User: The target is an HTH hxlR-type domain-containing protein.

Target sequence: MSRKLIHNPNHCPMIHATNIIGNKWAPIIIYVLEERKLRFGQLVVFVEGISRKVLTEQLKELEQKKVVKRESFAEVPPRVEYSLTEWGKELLPILSQLCTWGAGISIDSDDEKNITIQKRV

Starting minibinder: SSRDYNPAERRALQRFYDAIDELQEGVDDDAPEAERAYFRAIGRRALAIAENGDLSEIRRARRIIEDAIEELR

Co-folded model of the target and the binder:
Amino acid sequence: MSRKLIHNPNHCPMIHATNIIGNKWAPIIIYVLEERKLRFGQLVVFVEGISRKVLTEQLKELEQKKVVKRESFAEVPPRVEYSLTEWGKELLPILSQLCTWGAGISIDSDDEKNITIQKRV
Amino acid sequence: SSRDYNPAERRALQRFYDAIDELQEGVDDDAPEAERAYFRAIGRRALAIAENGDLSEIRRARRIIEDAIEELR
């Protein structure tokens, strides 16, 4: 089977996808949002380990890429909610499969070099 | 799964979420990991109480967060 030759990686659809979900936090944030509208504080609680600075940066990038939308409501104090766009929701079944695949990997907490496939179908 | 909330419950939830935002904004990113984990655990427990709770449970969850904010100061 011949492999497709990629002459310009910036035009490859795979690169577009990895530019969005190819980091630690973006897929987790998308997965946590799901079909919900969440406040910043809820996201900090739900995305274990994330700093407020990193969450802010990730949400800004995801909004710029049209994956997340930010809605601001004129209240005192102002209420801001984050949710997936319809485009962003199309990533959910993909990330669900990735999460299932990832659950089959066993990583020793003391040594990230030891990866074991635990889950069988 | 979530349930439908009446208007009083919706208002109480919004106040509760305001308190969660305030707590998480108050915890310094540079704080020790144990301190950050402690306040996140309080937030997680309060969220579990408030989500799917009745009005009194939502208000109780908010008081838990407000006490944590005072502890932080």

None of these binders has been made or assayed, so every structure and binding outcome here is a prediction.

What does the first trial, Q14M with D28L in the binder, do?

Model: The pair ranks worse than the starting sequence, which remains the working design. Met14 in helix 1 and Leu28 in the following loop both put hydrophobic side chains where polar ones stood. Neither version has a reliable placement on the target, so no contact can explain the result.

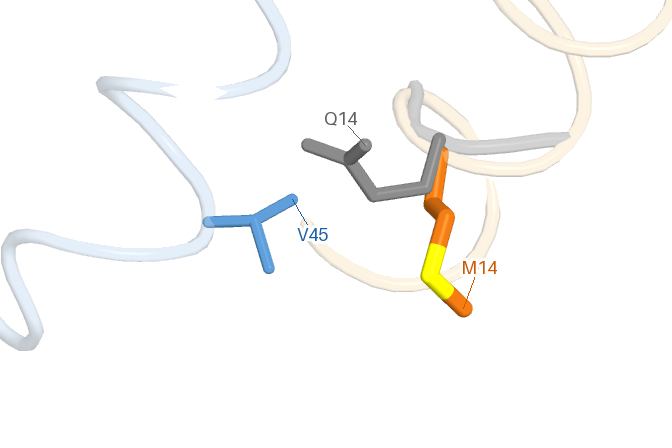
Q14M near target Val45, with the old binder laid onto the new pose, the old side chain gray, the new one orange and the target residue blue. The close-ups each come from a single predicted structure, whose polar contacts are dashed; the text counts only contacts that most of the models share.

User: What about Y17G?

Model: Predicted affinity falls with Y17G. The replacement strips an aromatic ring from binder helix 1 and leaves glycine, which generally favors helices poorly. How the binder sits is uncertain both before and after.

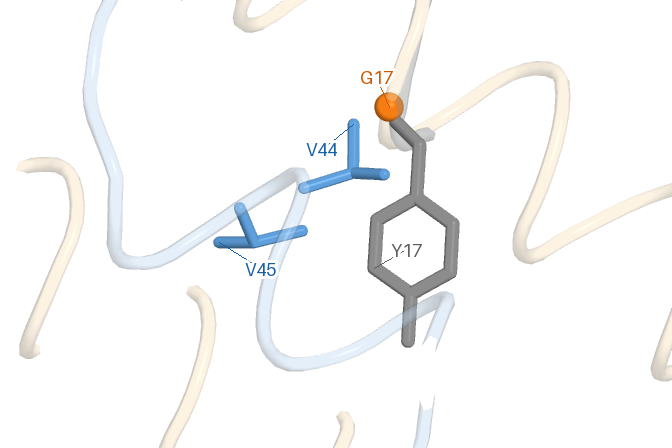
Y17G with target Val44 and Val45, the old binder overlaid on the new pose.

User: And I20S, further along that helix?

Model: I20S ranks worse. Serine is smaller and more polar than the binder's Ile20, so hydrophobic surface is lost, but with no dependable pose it is unclear what that surface contributes.

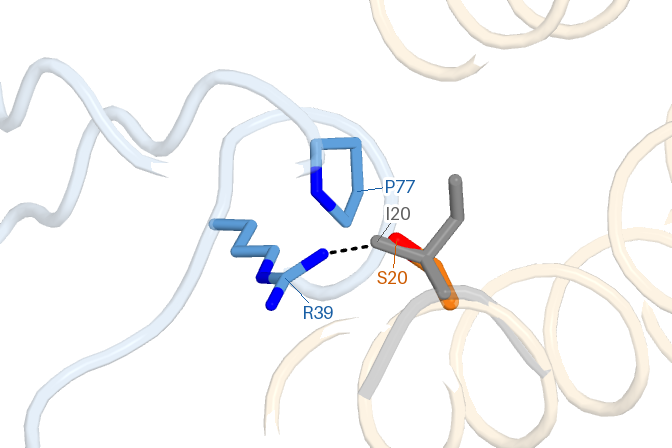
I20S with target Arg39 and Pro77, the old binder overlaid on the new pose.

User: How does R44Q fare?

Model: It lowers predicted affinity. Glutamine keeps this spot in binder helix 2 polar while removing its positive charge, and the docking remains unresolved.

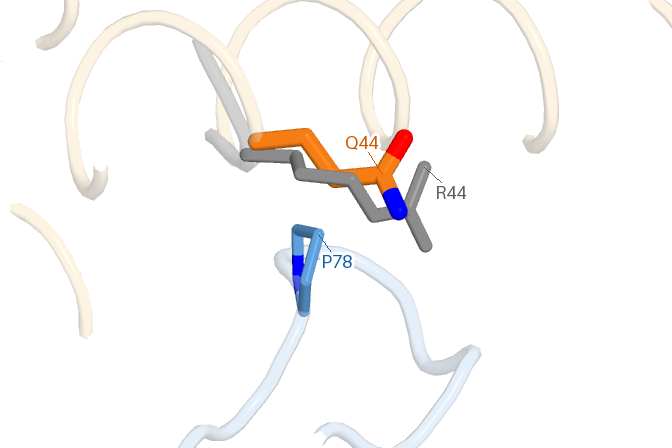
R44Q with target Pro78, the old binder overlaid on the new pose.

User: What happens with D29S?

Model: This trial also ranks worse. The binder's loop gives up a carboxylate for a small hydroxyl, with no trustworthy contacts to compare.

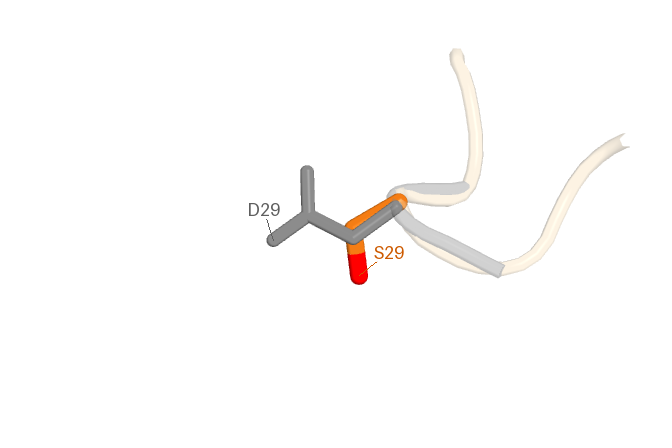
D29S, the old binder overlaid on the new pose, with no target residue close enough to draw.

User: What does Y17R do?

Model: Predicted affinity falls. A flexible, positively charged side chain takes the place of the binder's Tyr17, and the binder still finds no definite position.

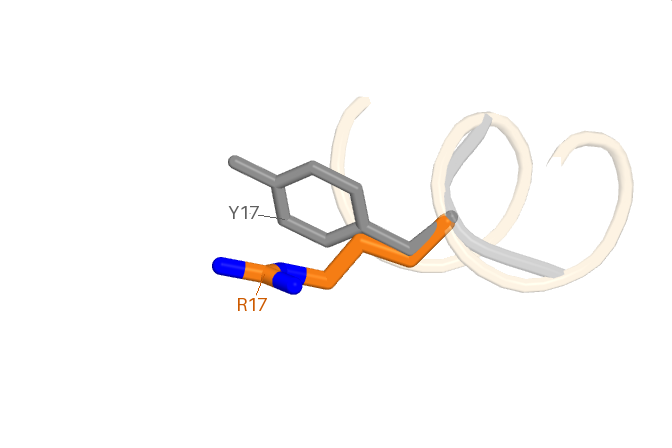
Y17R, the old binder overlaid on the new pose, with no target residue in range.

User: And Y17S together with R44A?

Model: Together they rank worse. Both replacements shorten large binder side chains, one in helix 1 and one in helix 2. The complex stays uncertain, and their effects cannot be separated.

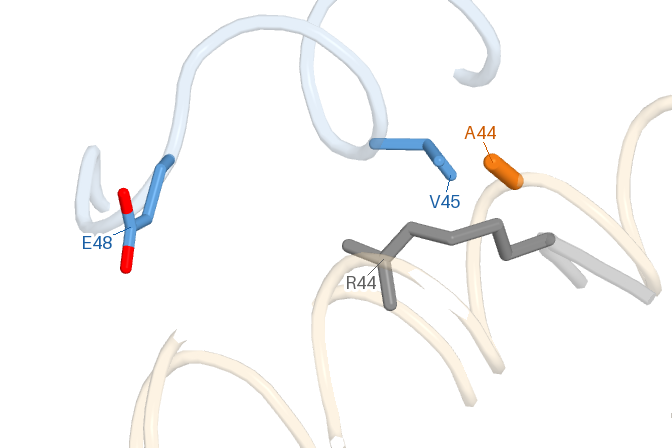
R44A with target Val45 and Glu48.

User: How about R44L with E51W?

Model: That combination lowers predicted affinity. Two charged binder residues become hydrophobic, yet the added nonpolar surface yields no convincing binding mode.

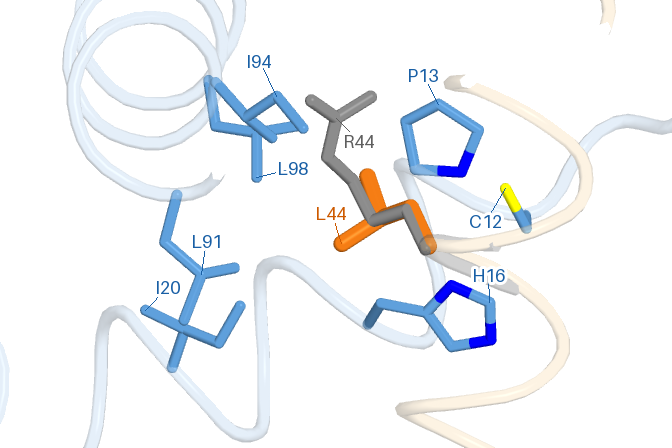
R44L with target Cys12, Pro13, His16, Ile20, Leu91, Ile94 and Leu98, the old binder overlaid on the new pose.

User: What comes of Y17T?

Model: Y17T ranks worse, again without a settled pose. Glycine, arginine and threonine each do worse than the binder's Tyr17 in the starting sequence, which suggests that tyrosine is useful in this background, though no contact shows why.

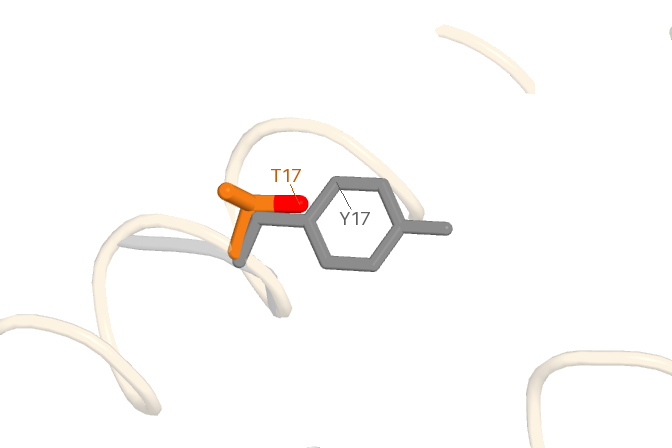
Y17T, the old binder overlaid on the new pose, with no target residue near enough to show.

User: What about Q14N?

Model: Q14N ranks far better and becomes the working design. The binder now has a well-defined pose, in which the backbone of Asn14 hydrogen-bonds to target Arg39. Asparagine keeps glutamine's amide on a side chain one carbon shorter. Since the bond comes from the backbone, it does not by itself explain why the shortening helps so much.

Other contacts can now be read too. Binder Asp18 forms a salt bridge with target Arg39, and binder Asp29 forms one with target Arg52. Binder Gln24 and Leu47 lie against the target helix that carries Val45.

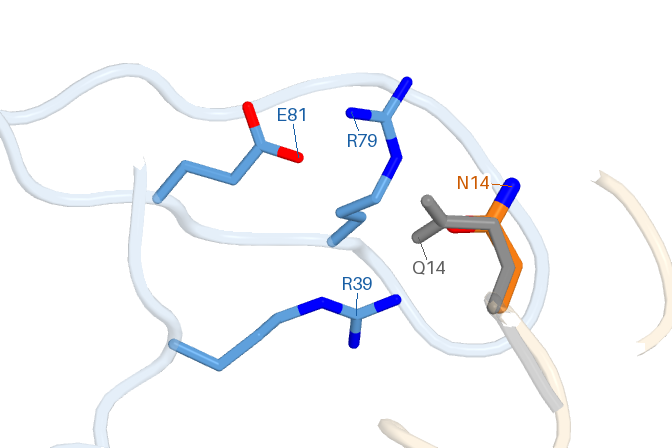
Q14N with target Arg39, Arg79 and Glu81.

User: On that working design, what do D18E and D28G do?

Model: Predicted affinity falls sharply, and the pose becomes uncertain again. Before the change, binder Asp18 pairs with target Arg39 and rests against target Pro77, while binder Asp28 only grazes target Arg52. Glutamate keeps the charge but may carry it too far out, and glycine may loosen the loop beside binder Asp29. Either replacement, or both, could be responsible.

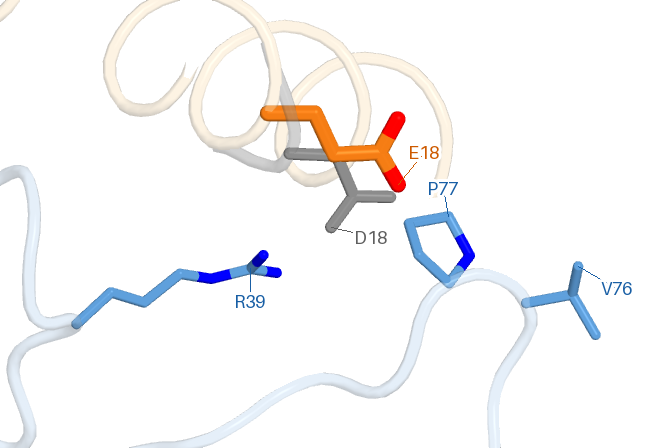
D18E with target Arg39, Val76 and Pro77.

User: And I65V?

Model: The ranking is essentially unchanged, and I65V is not carried forward. Neither isoleucine nor valine at this position in binder helix 3 keeps up any contact with the target. The hydrogen bond from the backbone of binder Gln24 to target Arg52 disappears, at no evident cost.

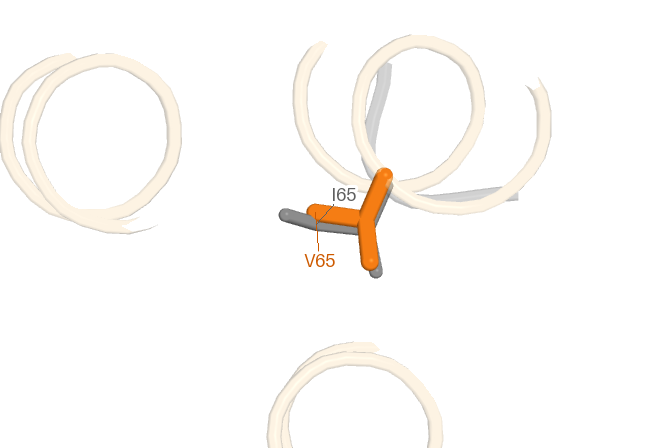
I65V, with no target residue close enough to draw.

User: What is the result of Q24L with D29E?

Model: The pair ranks worse. Binder Gln24 lies against target Gly41, Val44 and Val45. Leu24 loses Val45 but keeps the others, along with its backbone bond to target Arg52. In the loop, Glu29 still touches target Ser51 and Arg52 and hydrogen-bonds to the backbone of Arg52 and Lys53, but it lacks Asp29's salt bridge to Arg52. Leucine may reach too little and glutamate too far, although this trial cannot divide the blame.

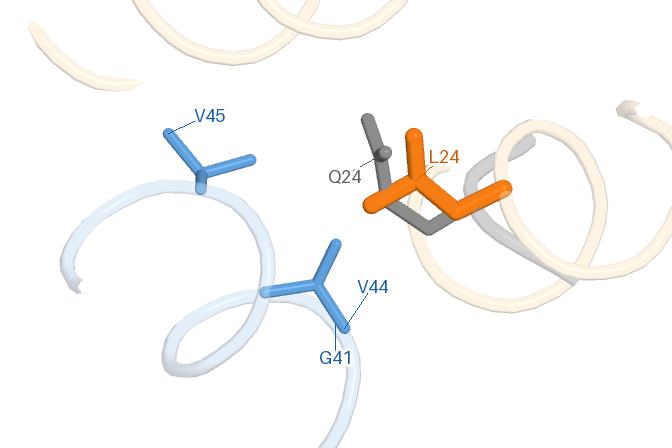
Q24L with target Gly41, Val44 and Val45.

User: How do Y17G and Q24M fare together?

Model: Predicted affinity rises, and both join Q14N in the working design. Binder Met24 keeps glutamine's contacts with target Gly41, Val44 and Val45 and the backbone bond to Arg52. Its unbranched, nonpolar side chain plausibly suits those valines. Binder Tyr17 leans on target Arg39 and Gln42, whereas Gly17 only brushes Arg39.

Elsewhere, binder Asn14 gains contact with target Arg79 and binder Arg15 gains a salt bridge with target Glu75, while binder Arg40 stops resting against target Val44. Removing the ring may let helix 1 settle differently. Still, Y17G alone ranks worse in the starting sequence, and neither replacement is isolated here, so the credit belongs to the pair.

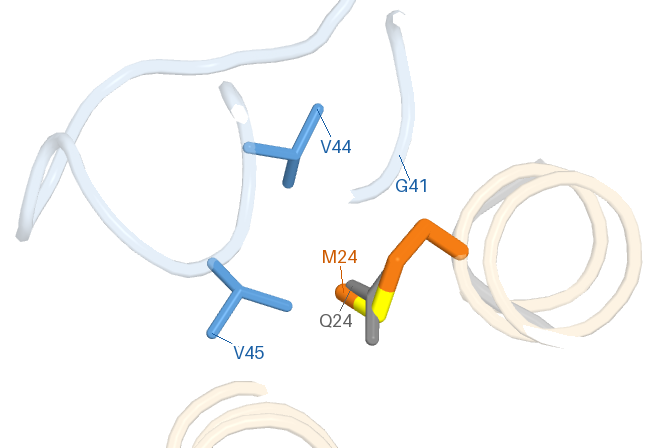
Q24M with target Gly41, Val44 and Val45.

User: What about V27Q with L47N?

Model: This trial ranks worse. Binder residue 27 bonds to target Arg52 through its backbone with either side chain. In helix 2, binder Leu47 covers target Gln42, Val45 and Phe46, while Asn47 hydrogen-bonds to Gln42 and touches Phe46 but leaves Val45. Binder Arg40 also trades its hydrogen bond to the backbone of target Val44 for simple contact. A likely reading is that the new polar bond does not repay the lost hydrophobic cover, though V27Q may contribute.

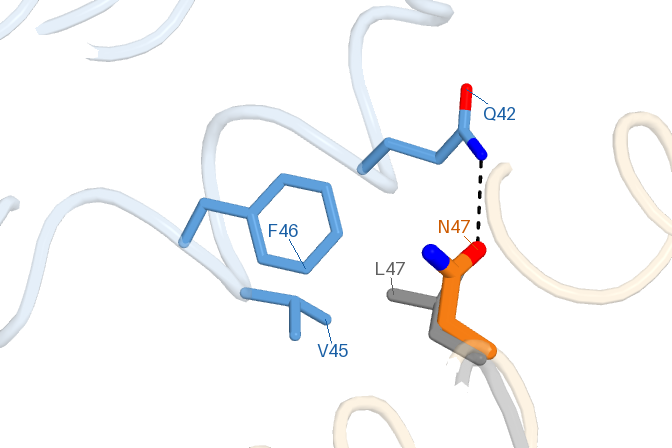
L47N with target Gln42, Val45 and Phe46.

User: What does R44L do by itself?

Model: Predicted affinity stays about level, so the working design keeps Arg44. That binder arginine touches target Val45, and leucine reaches both Val45 and Phe46. Meanwhile binder Arg40 gains contact with target Glu48 but loses its hydrogen bonds to the backbone of target Val44 and Ile50. The gains and losses may cancel.

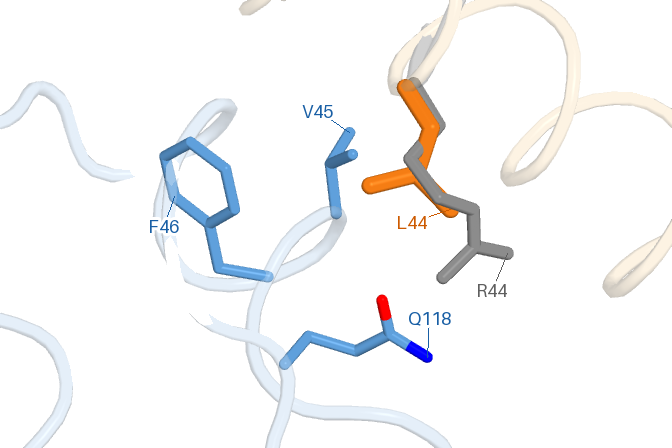
R44L with target Val45, Phe46 and Gln118.

User: And I20V with E35V?

Model: They rank worse than the working design. Binder Val20 meets target Gly41 just as Ile20 does, and position 35 in helix 2 has no lasting target contact either way. The shifts are indirect: binder Asp21 gains contact with target Arg39, the backbone bond to target Arg52 passes from binder Met24 to Glu25, and binder Arg44 leaves target Val45. This suggests a small change in seating, but points to neither replacement clearly.

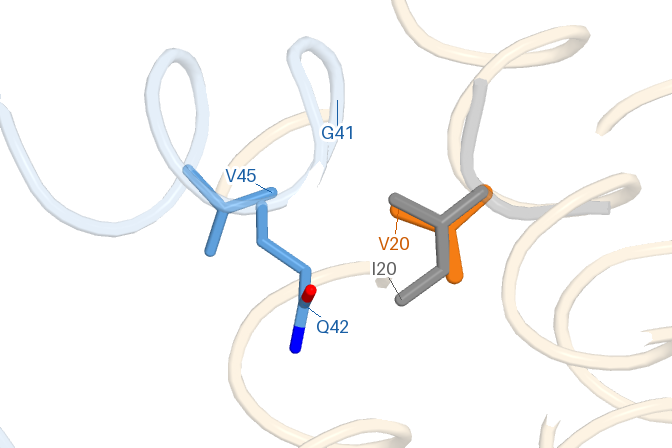
I20V with target Gly41, Gln42 and Val45.

User: How does L47W do?

Model: L47W brings a large fall in predicted affinity. Despite its size, binder Trp47 touches only target Gln42 and Phe46, losing leucine's contact with Val45. Binder Arg40 also loses its bond to the backbone of target Val44. The same losses accompany asparagine at position 47, so leucine's shape seems to matter as well as its hydrophobicity.

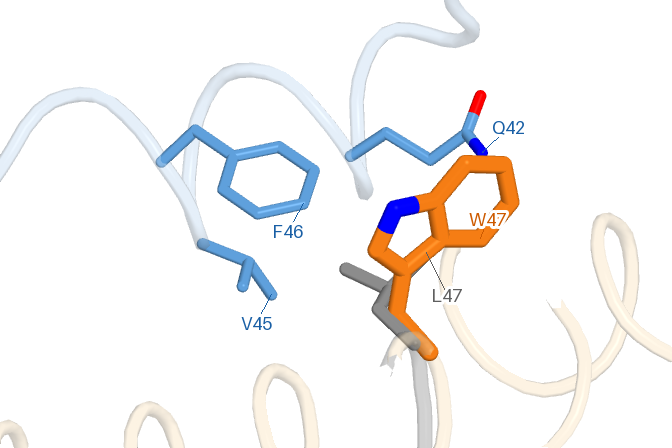
L47W with target Gln42, Val45 and Phe46.

User: What about M24Y with R60E?

Model: The combination ranks worse. Binder Tyr24 retains methionine's contacts with target Gly41, Val44 and Val45 and the backbone bond to Arg52. Position 60 in binder helix 3 has no persistent contact before or after, so the contacts do not explain the outcome. A rigid ring might fit less comfortably, or the charge reversal might affect the binder itself.

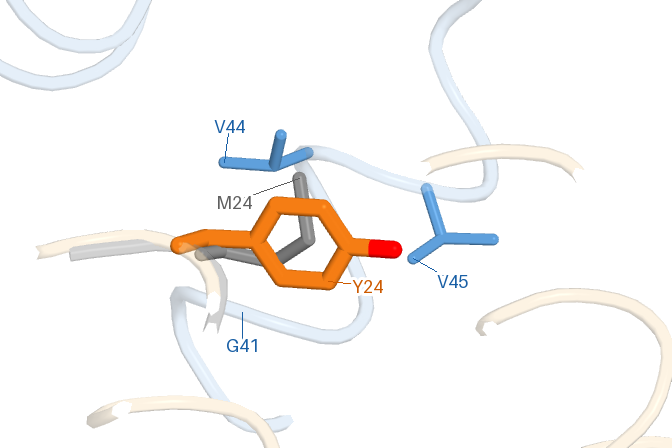
M24Y with target Gly41, Val44 and Val45.

User: Which design is best overall?

Model: It is the working design carrying Q14N, Y17G and Q24M, which ranks far better than the start and has a confidently predicted interface.

Final sequence: SSRDYNPAERRALNRFGDAIDELMEGVDDDAPEAERAYFRAIGRRALAIAENGDLSEIRRARRIIEDAIEELR

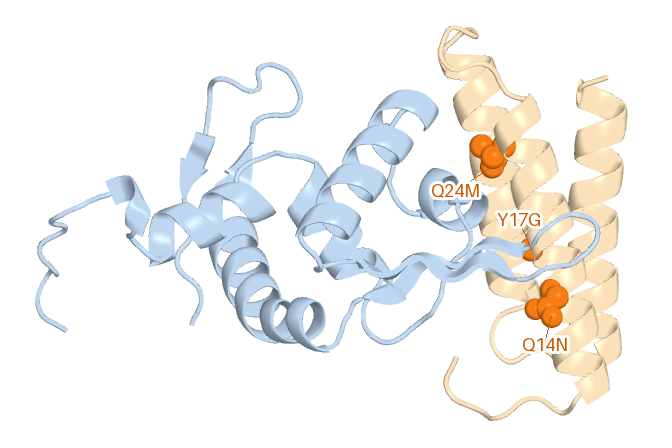
The whole final complex, with the target pale blue, the binder pale orange and the side chains that differ from the start as orange spheres.

User: What does this target want from a binder?

Model: The predictions favor short acidic side chains facing target Arg39 and Arg52. Binder Asp18 and Asp21 pair with Arg39, and Asp21 also bonds to the backbone of target Gly41. Binder Asp29 pairs with Arg52 and holds the neighboring target backbone. Asparagine at binder position 14, beside target Arg39 and Arg79, gives the clearest predicted gain, and binder Arg15 adds a salt bridge to target Glu75.

Over the target helix from Gly41 to Phe46, they favor medium-sized nonpolar side chains: binder Ile20, Met24 and Leu47, with Met24 supported only in company with Gly17. Binder Arg44 adds contact with target Val45, and binder Arg40 bonds to the backbone of target Val44 and Ile50.

The predictions argue most directly against a bulky tryptophan at binder position 47. With less certainty, because the replacements come in pairs, they disfavor asparagine at 47, leucine or tyrosine at 24, valine at 20, and glutamate at 18 or 29. Several lower-ranked designs give up contact with target Val45, so the favored binder keeps that residue covered while preserving the salt bridges and backbone hydrogen bonds around it.